Side-chain swaps in a minibinder against an MBL fold metallo-hydrolase

The site on this MBL fold metallo-hydrolase from Eubacteriales posed a problem of mixed chemistry. It consisted largely of loops, in which nonpolar side chains lay among charged groups and backbone amides. A binder had to cover the former without leaving the latter cut off from water and unpaired. All structures and binding outcomes described here were computed, and none was measured.

Target sequence, possibly one domain of the protein: MKVEKKITGMFQENCYLVISDAATAVVVDPGDDAPLLVGRIKELGVELKAILITHTHYDHIGAVDALREAFQVKSYVPAGEQEMIADPLKNLSGLYADVAITAAADELVDGGQVLDFGDGLRFETLLVPGHSPYSICYYMPGSGCVFSGDTLFRQSVGRMDLYDGPATDLLNNIKEKLLTLPEKTVVYAGHGLNTTIGTEKNTNPFLTEDGLWML

Starting minibinder: QEELEKRIKLIEELKEMKIEFKKLLKKMKNASDEDKKFAKLMYLQAVYNLARDYGIGPEFVQGFLRKNQ

Modelled complex:
């Protein structure tokens, strides 16, 4: 099993190609630069099995429809965000992007599910709201990694002011759903560098008493 | 030399952000506890993320904020 990171778009969003030893693959959050992503997948000679979406802000979905068309593959979108992925105002493209960005939602994903595409491409879904209303993290216990989207970053967390609910929900949900994973679990974040659950549990300023001392 | 320059720039930005945050808290004297908690959380997010963008750990920011409190 191999994970290849492709940085896409103006916001340097991390797209991940999860490649099995049997030349099958899953893509997570194909945010932009569709020709680059299509070209790389063809160059690898892999069979693309699915597109997984952690949340539907526009910088994570910009190449979804291009990949669906090029590889005849389904998009998996968090249940509850199917309206957002289709609405430029809700996915923020109508506010911050030069053009409206939308994508199709072929399959809906709830937290607490298993998505198994064969060849070890097996994901457990974790519902971790707070950056978006229905954000999903995709956990691979067999490979010791999790795709956190914009929920958990190295030494940071997602923006808490884009969510119509208590700002602390993100922090509480991270503690409950992510910090309880094995400490060696690699975090493949939606932006920036990789980290581990153990590193963030012990040192993340948003997840430690010392970091949040003034609250 | 480059590392020192980054720390000096960070300190300058942190000082400015602290001044603006103190002004905000004065305006919020009669705000709810939840609104004040939100403002503090957004301030912490801004300052920790700024340090991270400079490649500087959160302990430096914590030391700066506590020392000047």
């Amino acid at each position: 099993m191999k994970v290849e990171k492709k940085i896409t778009g103006m916001f340097q969003e991390n797209c991940y190609l999860v490649i099995s030893d049997a030349a099958t693959a899953v893509v997570v959050d194909p945010g932009d630069d569709a020709p680059l992503l299509v070209g790389r997948i063809k160059e690898l000679g892999v069979e693309l099995k699915a597109i997984l979406i952690t949340h539907t802000h526009y910088d994570h979905i910009g190449a979804v429809d291009a990949l669906r068309e090029a590889f005849q593959v389904k998009s998996y979108v968090p249940a509850g965000e199917q309206e957002m992925i289709a609405d430029p105002l809700k996915n923020l493209s109508g506010l911050y992007a030069d053009v409206a960005i939308t994508a199709a939602a072929d399959e809906l994903v709830d937290g607490g599910q298993v998505l198994d595409f064969g060849d070890g491409l097996r994901f457990e879904t974790l519902l971790v709201p707070g950056h978006s209303p229905y954000s999903i993290c995709y956990y691979m216990p067999g490979s010791g990694c999790v795709f956190s989207g914009d929920t958990l970053f190295r030494q940071s967390v997602g923006r808490m002011d884009l969510y119509d609910g208590p700002a602390t929900d993100l922090l509480n949900n991270i503690k409950e759903k992510l910090l309880t994973l094995p400490e060696k679990t690699v975090v493949y974040a939606g932006h920036g560098l990789n980290t581990t659950i153990g590193t963030e549990k012990n040192t993340n300023p948003f997840l430690t008493e010392d970091g949040l001392w003034m609250l | 030399q480059e590392e020192l320059e980054k720390r000096i720039k960070l300190i300058e930005e942190l000082k400015e952000m602290k001044i603006e945050f103190k002004k905000l808290l004065k305006k919020m004297k009669n705000a709810s506890d939840e609104d004040k908690k939100f403002a503090k959380l957004m301030y912490l997010q801004a300052v920790y993320n700024l340090a991270r963008d400079y490649g500087i750990g959160p302990e430096f920011v914590q030391g700066f904020l506590r020392k000047n409190q």

The 69-residue binder presented its second helix to the site, with support from its third. Each mutant was built from the current lead, initially the starting design, and compared with it.

Mutant 1. The swaps L44→M, Y48→F, G55→F and Q69→R were together favored by the calculation. The pose shifted, and in helix 2, residue 44 moved from target L212, M214 and L215 to P205, F206 and G211. F48 stayed on target P205 and F206 but, lacking a hydroxyl, lost the hydrogen bond to the G211 backbone. In the binder's loops, F55 reached target F11 and Q12, where glycine had made no steady contact, and R69 added a hydrogen bond to the target's W213 backbone. Wider coverage may have helped, though no single swap could be credited. All four were carried forward.

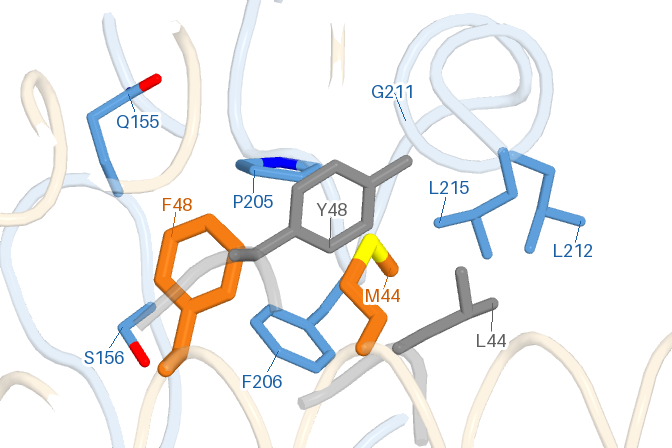
L44→M and Y48→F near target P205, F206, G211 and L212, with old side chains gray, new ones orange and target residues blue. The close-ups each come from a single predicted structure, whose polar contacts are dashed; the text goes by what most predictions agree on, which may be fewer bonds.

Mutant 2. Combining M44→E, Q45→R and E59→D was predicted to be severely damaging. No reliable binding mode emerged. In the lead, M44 lay on a nonpolar patch, Q45 hydrogen-bonded to the backbone of target G158 and M160, and E59 in helix 3 formed a salt bridge with target R154. Burying new charges or shortening the acid could each have been costly.

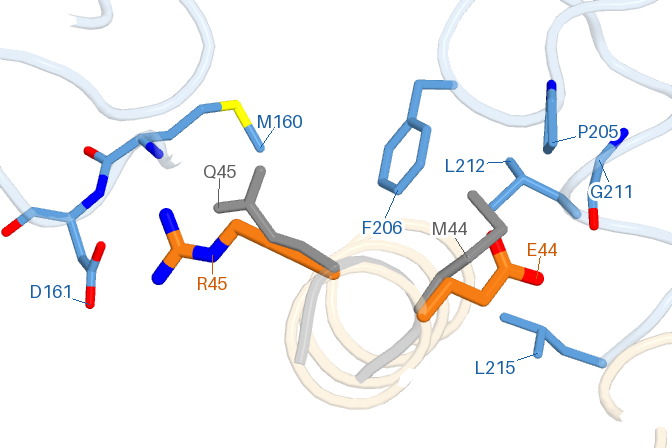
Q45→R and M44→E laid onto the lead's pose, near target M160, D161, P205 and F206.

Mutant 3. F38→Q, Q45→P and N49→H, all in helix 2, underperformed badly in silico. The complex could not be modelled with confidence. F38 had rested on target A167 and N49 on target R159. Proline was a plausible culprit, since it distorts helices and cannot donate hydrogen bonds as Q45 had, but it was not tested alone.

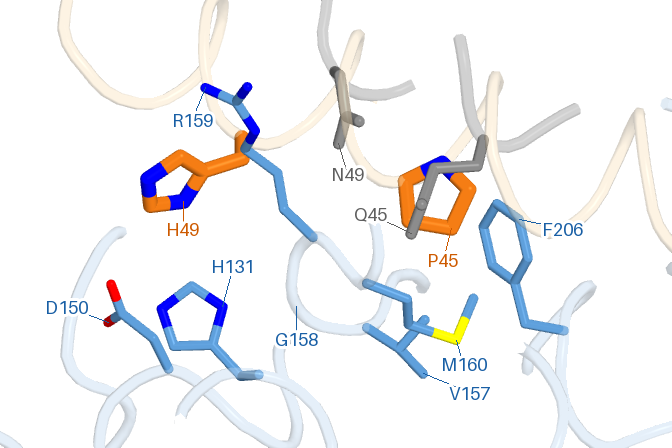
Q45→P and N49→H near target V157, G158, R159 and M160.

Mutant 4. The single swap K40→M was strongly disfavored by the calculation. Methionine lay against target L215 just as lysine had, while binder M44 lost touch with target G211 and R69 stopped packing on target W213. These modest changes did not explain so large a drop.

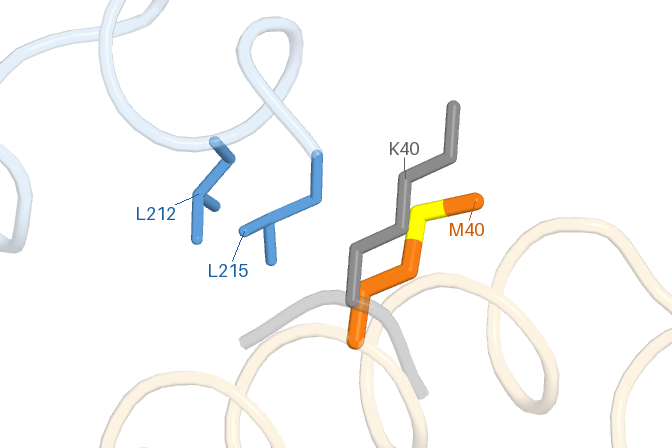
K40→M beside target L212 and L215.

Mutant 5. With L41→P, Q45→N, N49→M and R52→A, the design fared far worse in silico. Its placement on the target became uncertain. L41 had sat among target M160, L171 and F206, and R52 had touched target F153 and hydrogen-bonded to S156. A proline within helix 2 and the truncation of R52 were both plausible liabilities, and the four swaps could not be judged separately.

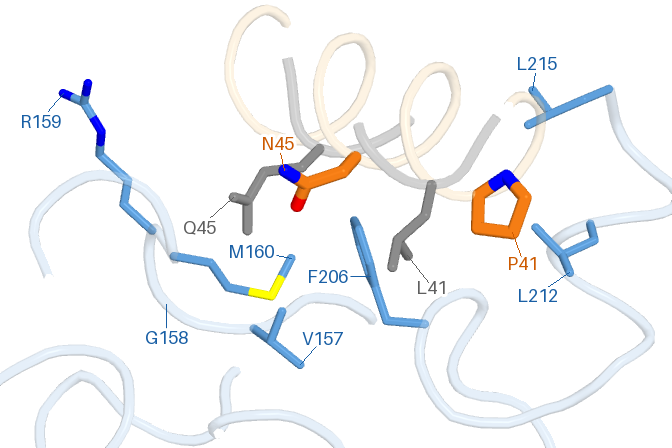
Q45→N and L41→P laid onto the lead's pose, near target G158, M160, F206 and L212.

Mutant 6. On its own, Q45→N was predicted to be advantageous. Asparagine kept the hydrogen bonds to the backbone of target G158 and M160 and the packing on M160 and F206. Binder M42 gained contact with target M160, and F48 with target M214. An amide shorter by one carbon may have satisfied the same loop while letting the helix settle closer. This mutant became the current lead, and it suggested that the previous drop had depended on the accompanying swaps.

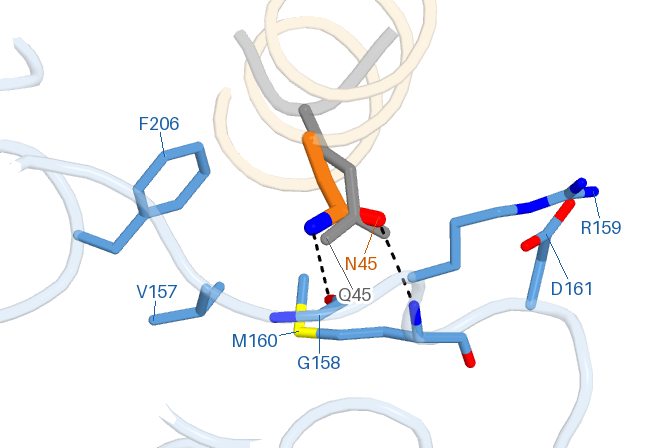
Q45→N beside target G158, R159, M160 and F206.

Mutant 7. The calculation disfavored M44→R. Arginine still touched target F206 and formed a hydrogen bond to the G211 backbone, but gave up methionine's packing on P205 and G211. The new bond apparently did not repay the cost of placing a charge on a nonpolar surface.

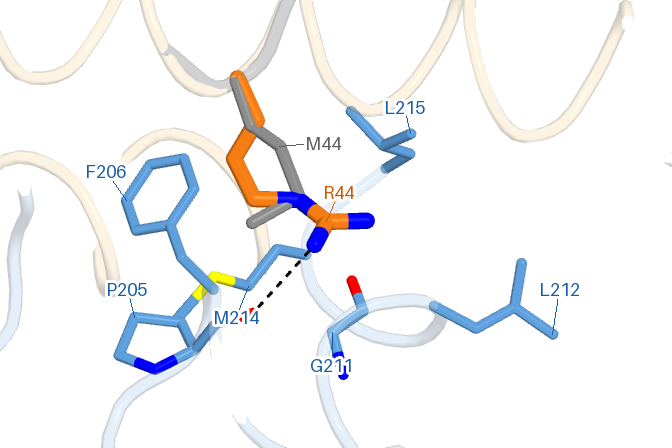
M44→R near target P205, F206 and G211.

Mutant 8. L41→N was predicted to be highly damaging. No dependable pose was obtained. Leucine had nestled among the hydrophobic side chains of target M160, L171 and F206. Asparagine is similar in size but polar and less suited to helices, so this isolated swap pointed to residue 41 as a hydrophobic anchor.

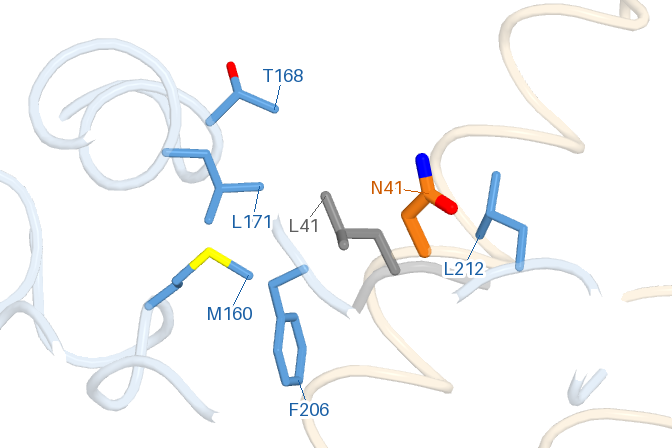
L41→N laid onto the lead's pose, near target M160, L171, F206 and L212.

Mutant 9. K37→M, in helix 2, was predicted to be tolerated, with no clear gain. Lysine had leaned on target L212, whereas methionine found no lasting partner. Binder M42 picked up target D161, and M44 lost target P205 and G211. The lysine contact seemed dispensable, but the current lead was kept.

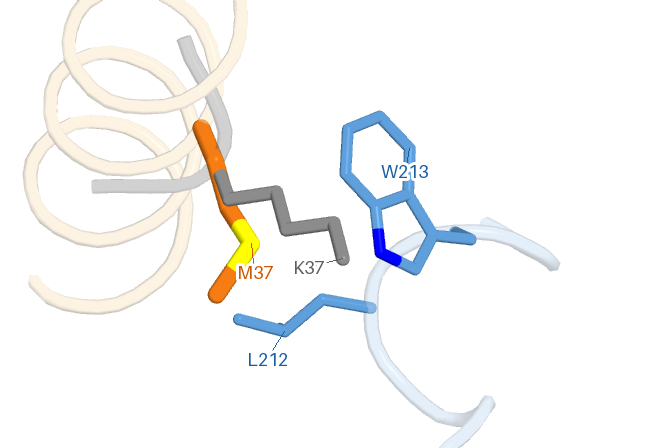
K37→M near target L212 and W213.

Mutant 10. The set K37→R, R52→K and L65→R was heavily disfavored by the calculation. The bound arrangement was no longer well defined. R52 had lain against the rings of target F153 and H191, which may suit a flat guanidinium group better than lysine's amine. L65 in helix 3 had covered target M214 and L215, where a charge would probably be unwelcome. Neither explanation was tested in isolation.

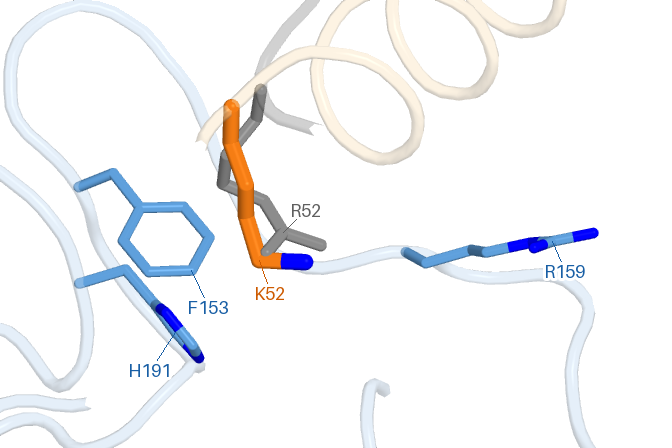
R52→K near target F153, R159 and H191.

Mutant 11. M44→Y performed about as well as the current lead in silico. Tyrosine kept target F206, exchanged P205 and G211 for L212 and L215, and hydrogen-bonded to the L215 backbone. Binder K40 and Y43 lost target L215, while K37 and K40 gained target W213. The position evidently had room for a large uncharged side chain, but methionine was retained.

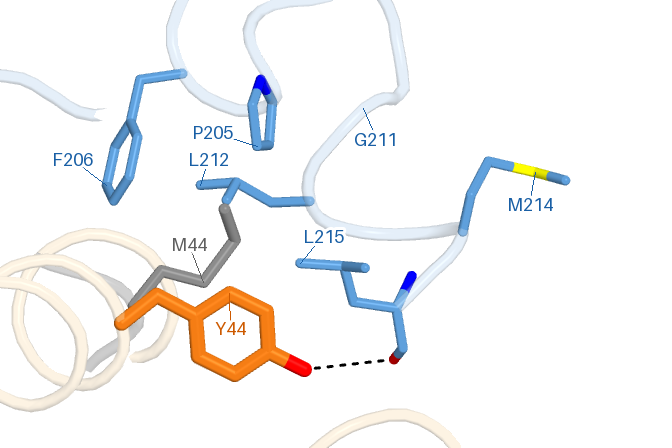
M44→Y among target P205, F206, L212 and L215.

Mutant 12. Introducing K40→I, L41→M, N45→E and F48→L was predicted to be very damaging. The modelling gave no trustworthy complex. Unlike asparagine, a charged glutamate cannot donate hydrogen bonds to the backbone around target G158 and M160. The mutant also reshaped the anchor at 41 and removed the ring covering target P205 and F206, so the cause remained open.

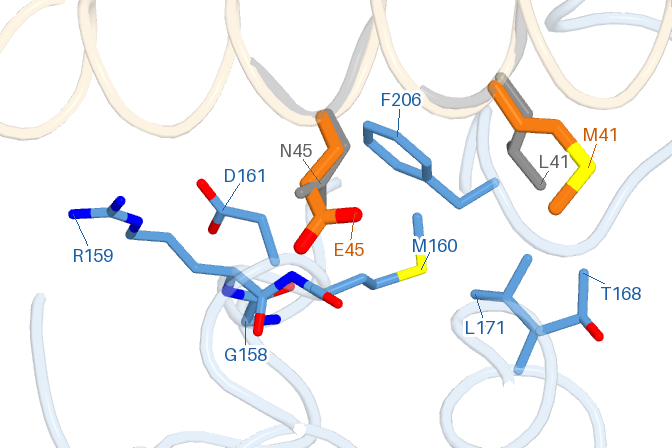
N45→E and L41→M laid onto the lead's pose, near target G158, M160, L171 and F206.

Mutant 13. Y43→L, in helix 2, underperformed in silico. Both side chains touched target L215, so the contacts did not account for the difference. Tyrosine may have offered a broader surface or supported the binder's own fold.

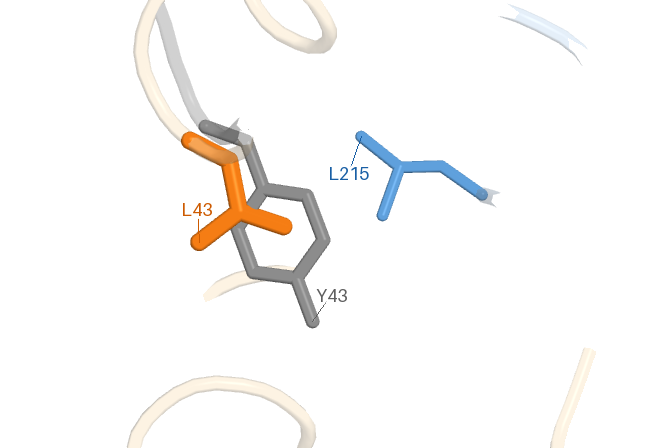
Y43→L beside target L215.

Mutant 14. Together, F38→L, N49→T and F55→L outperformed the current lead in silico. L38 only grazed target A167 and T168, on which phenylalanine had packed. T49 stayed against target R159 but lost asparagine's hydrogen bond to the V157 backbone, and L55 kept target F11 and Q12. Binder M42 gained target D161, while L41 lost target M160 and F206, and F48 lost target M214. The contacts offered no clear reason for the gain, and all three swaps were carried forward as a group.

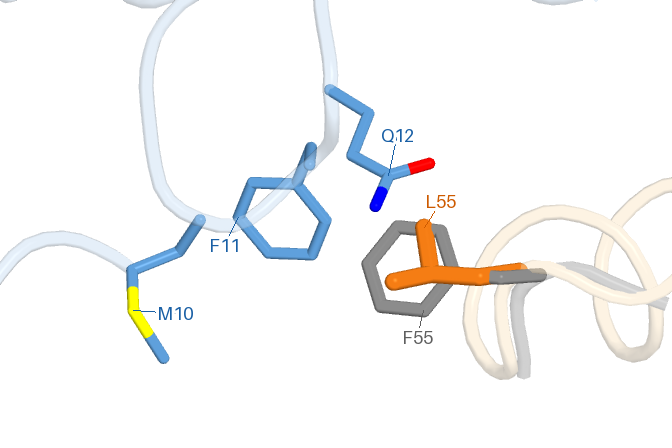
F55→L near target M10, F11 and Q12.

Mutant 15. The calculation strongly disfavored F48→W, L55→A and R69→F in combination. Tryptophan kept target F206 but left P205 for the polar Q155 and S156. A55 lost target F11 and scarcely reached Q12, and F69 could not replace arginine's hydrogen bond to the target's W213 backbone. Binder Q62 and L65 also came off target M214. Losses at several edges of the interface may have added up.

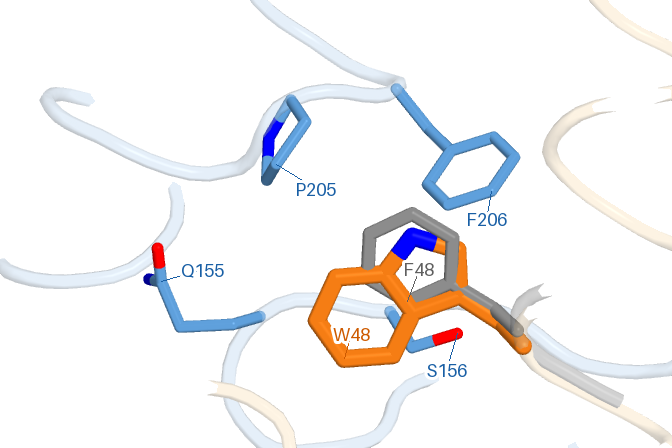
F48→W near target Q155, S156, P205 and F206.

Mutant 16. I56→V, G57→E and Q62→I were predicted to be roughly neutral. Loop residues 56 and 57 had no steady hold on the target before or after. In helix 3, I62 traded glutamine's hydrogen bond to target Q155 for packing on Q155 and P205, and kept M214, while L55 lost target F11. The changes may have balanced, and none was adopted.

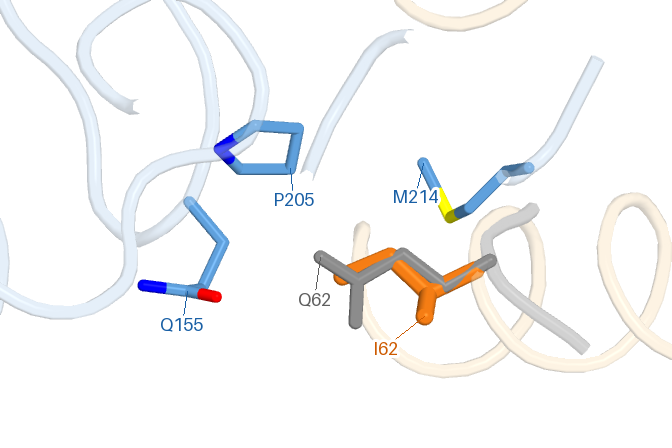
Q62→I near target Q155, P205 and M214.

Mutant 17. K40→M, L55→F and Q62→I were tolerated in silico, leaving the current lead in place. M40 lost lysine's contact with target L215, F55 covered target F11 and Q12 as leucine had, and I62 merely brushed target Q155 and P205. Since K40→M alone had been strongly disfavored in mutant 4, its effect appeared to depend on the surrounding sequence.

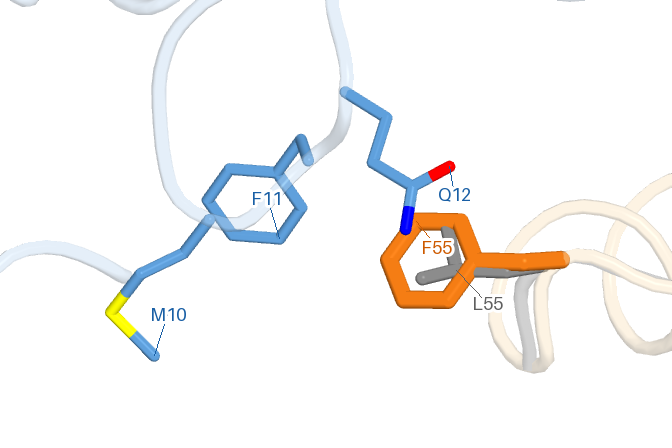
L55→F near target M10, F11 and Q12.

Mutant 18. L38→V, K40→W, Y43→F and R52→H underperformed by a wide margin in silico. V38 and F43 made no steady target contact, and W40 only skimmed target L212 and L215. H52 hydrogen-bonded to target H191 but no longer reached F153. Binder L41 regained target M160 and F206, yet M44 lost target P205 and N45 lost target F206. Thinner packing along helix 2 may have been responsible, with no one swap isolated.

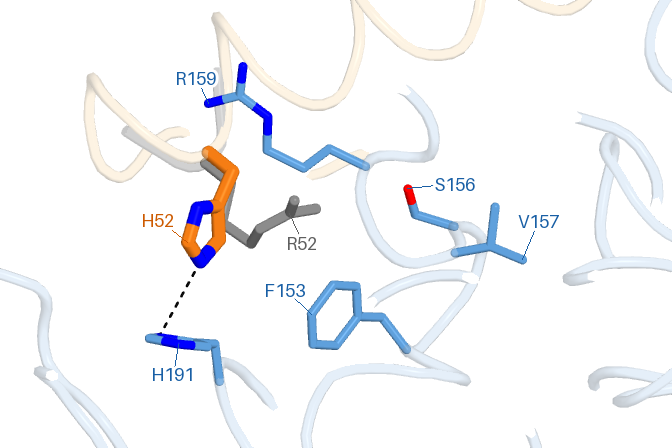
R52→H near target F153, R159 and H191.

The best design overall was mutant 14, which carried F38→L, L44→M, Q45→N, Y48→F, N49→T, G55→L and Q69→R. It far outperformed the starting design in silico, and its interface was predicted with confidence.

Final sequence: QEELEKRIKLIEELKEMKIEFKKLLKKMKNASDEDKKLAKLMYMNAVFTLARDYLIGPEFVQGFLRKNR

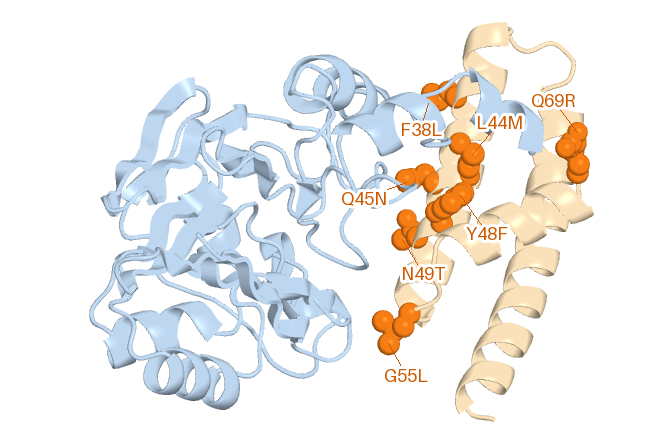
The final complex, with the target pale blue, the binder pale orange and side chains that differ from the start as orange spheres.

For this target, the predictions favored a hydrophobic face on helix 2 surrounding a small, neutral hydrogen-bonding group. Single swaps gave the firmest evidence: leucine at binder position 41, finally on target L171 and L212; a large uncharged residue, methionine or tyrosine, at 44 against target F206; asparagine at 45 for the backbone of target G158 and M160; and tyrosine over leucine at 43, beside target L215.

Support was less direct for F48 on target P205 and F206, R52 on target F153 and H191, and leucine or phenylalanine at 55 on target F11 and Q12. The same held for binder E59 pairing with target R154, L65 covering target M214, and R69 bonding to the target's W213 backbone. Binder positions 37, 56, 57 and 62 appeared more permissive, while lysine remained the safer choice at 40. The predictions argued against a polar residue at 41 or a charge at 44 and, from combined swaps only, against a charge at 45 or proline within helix 2.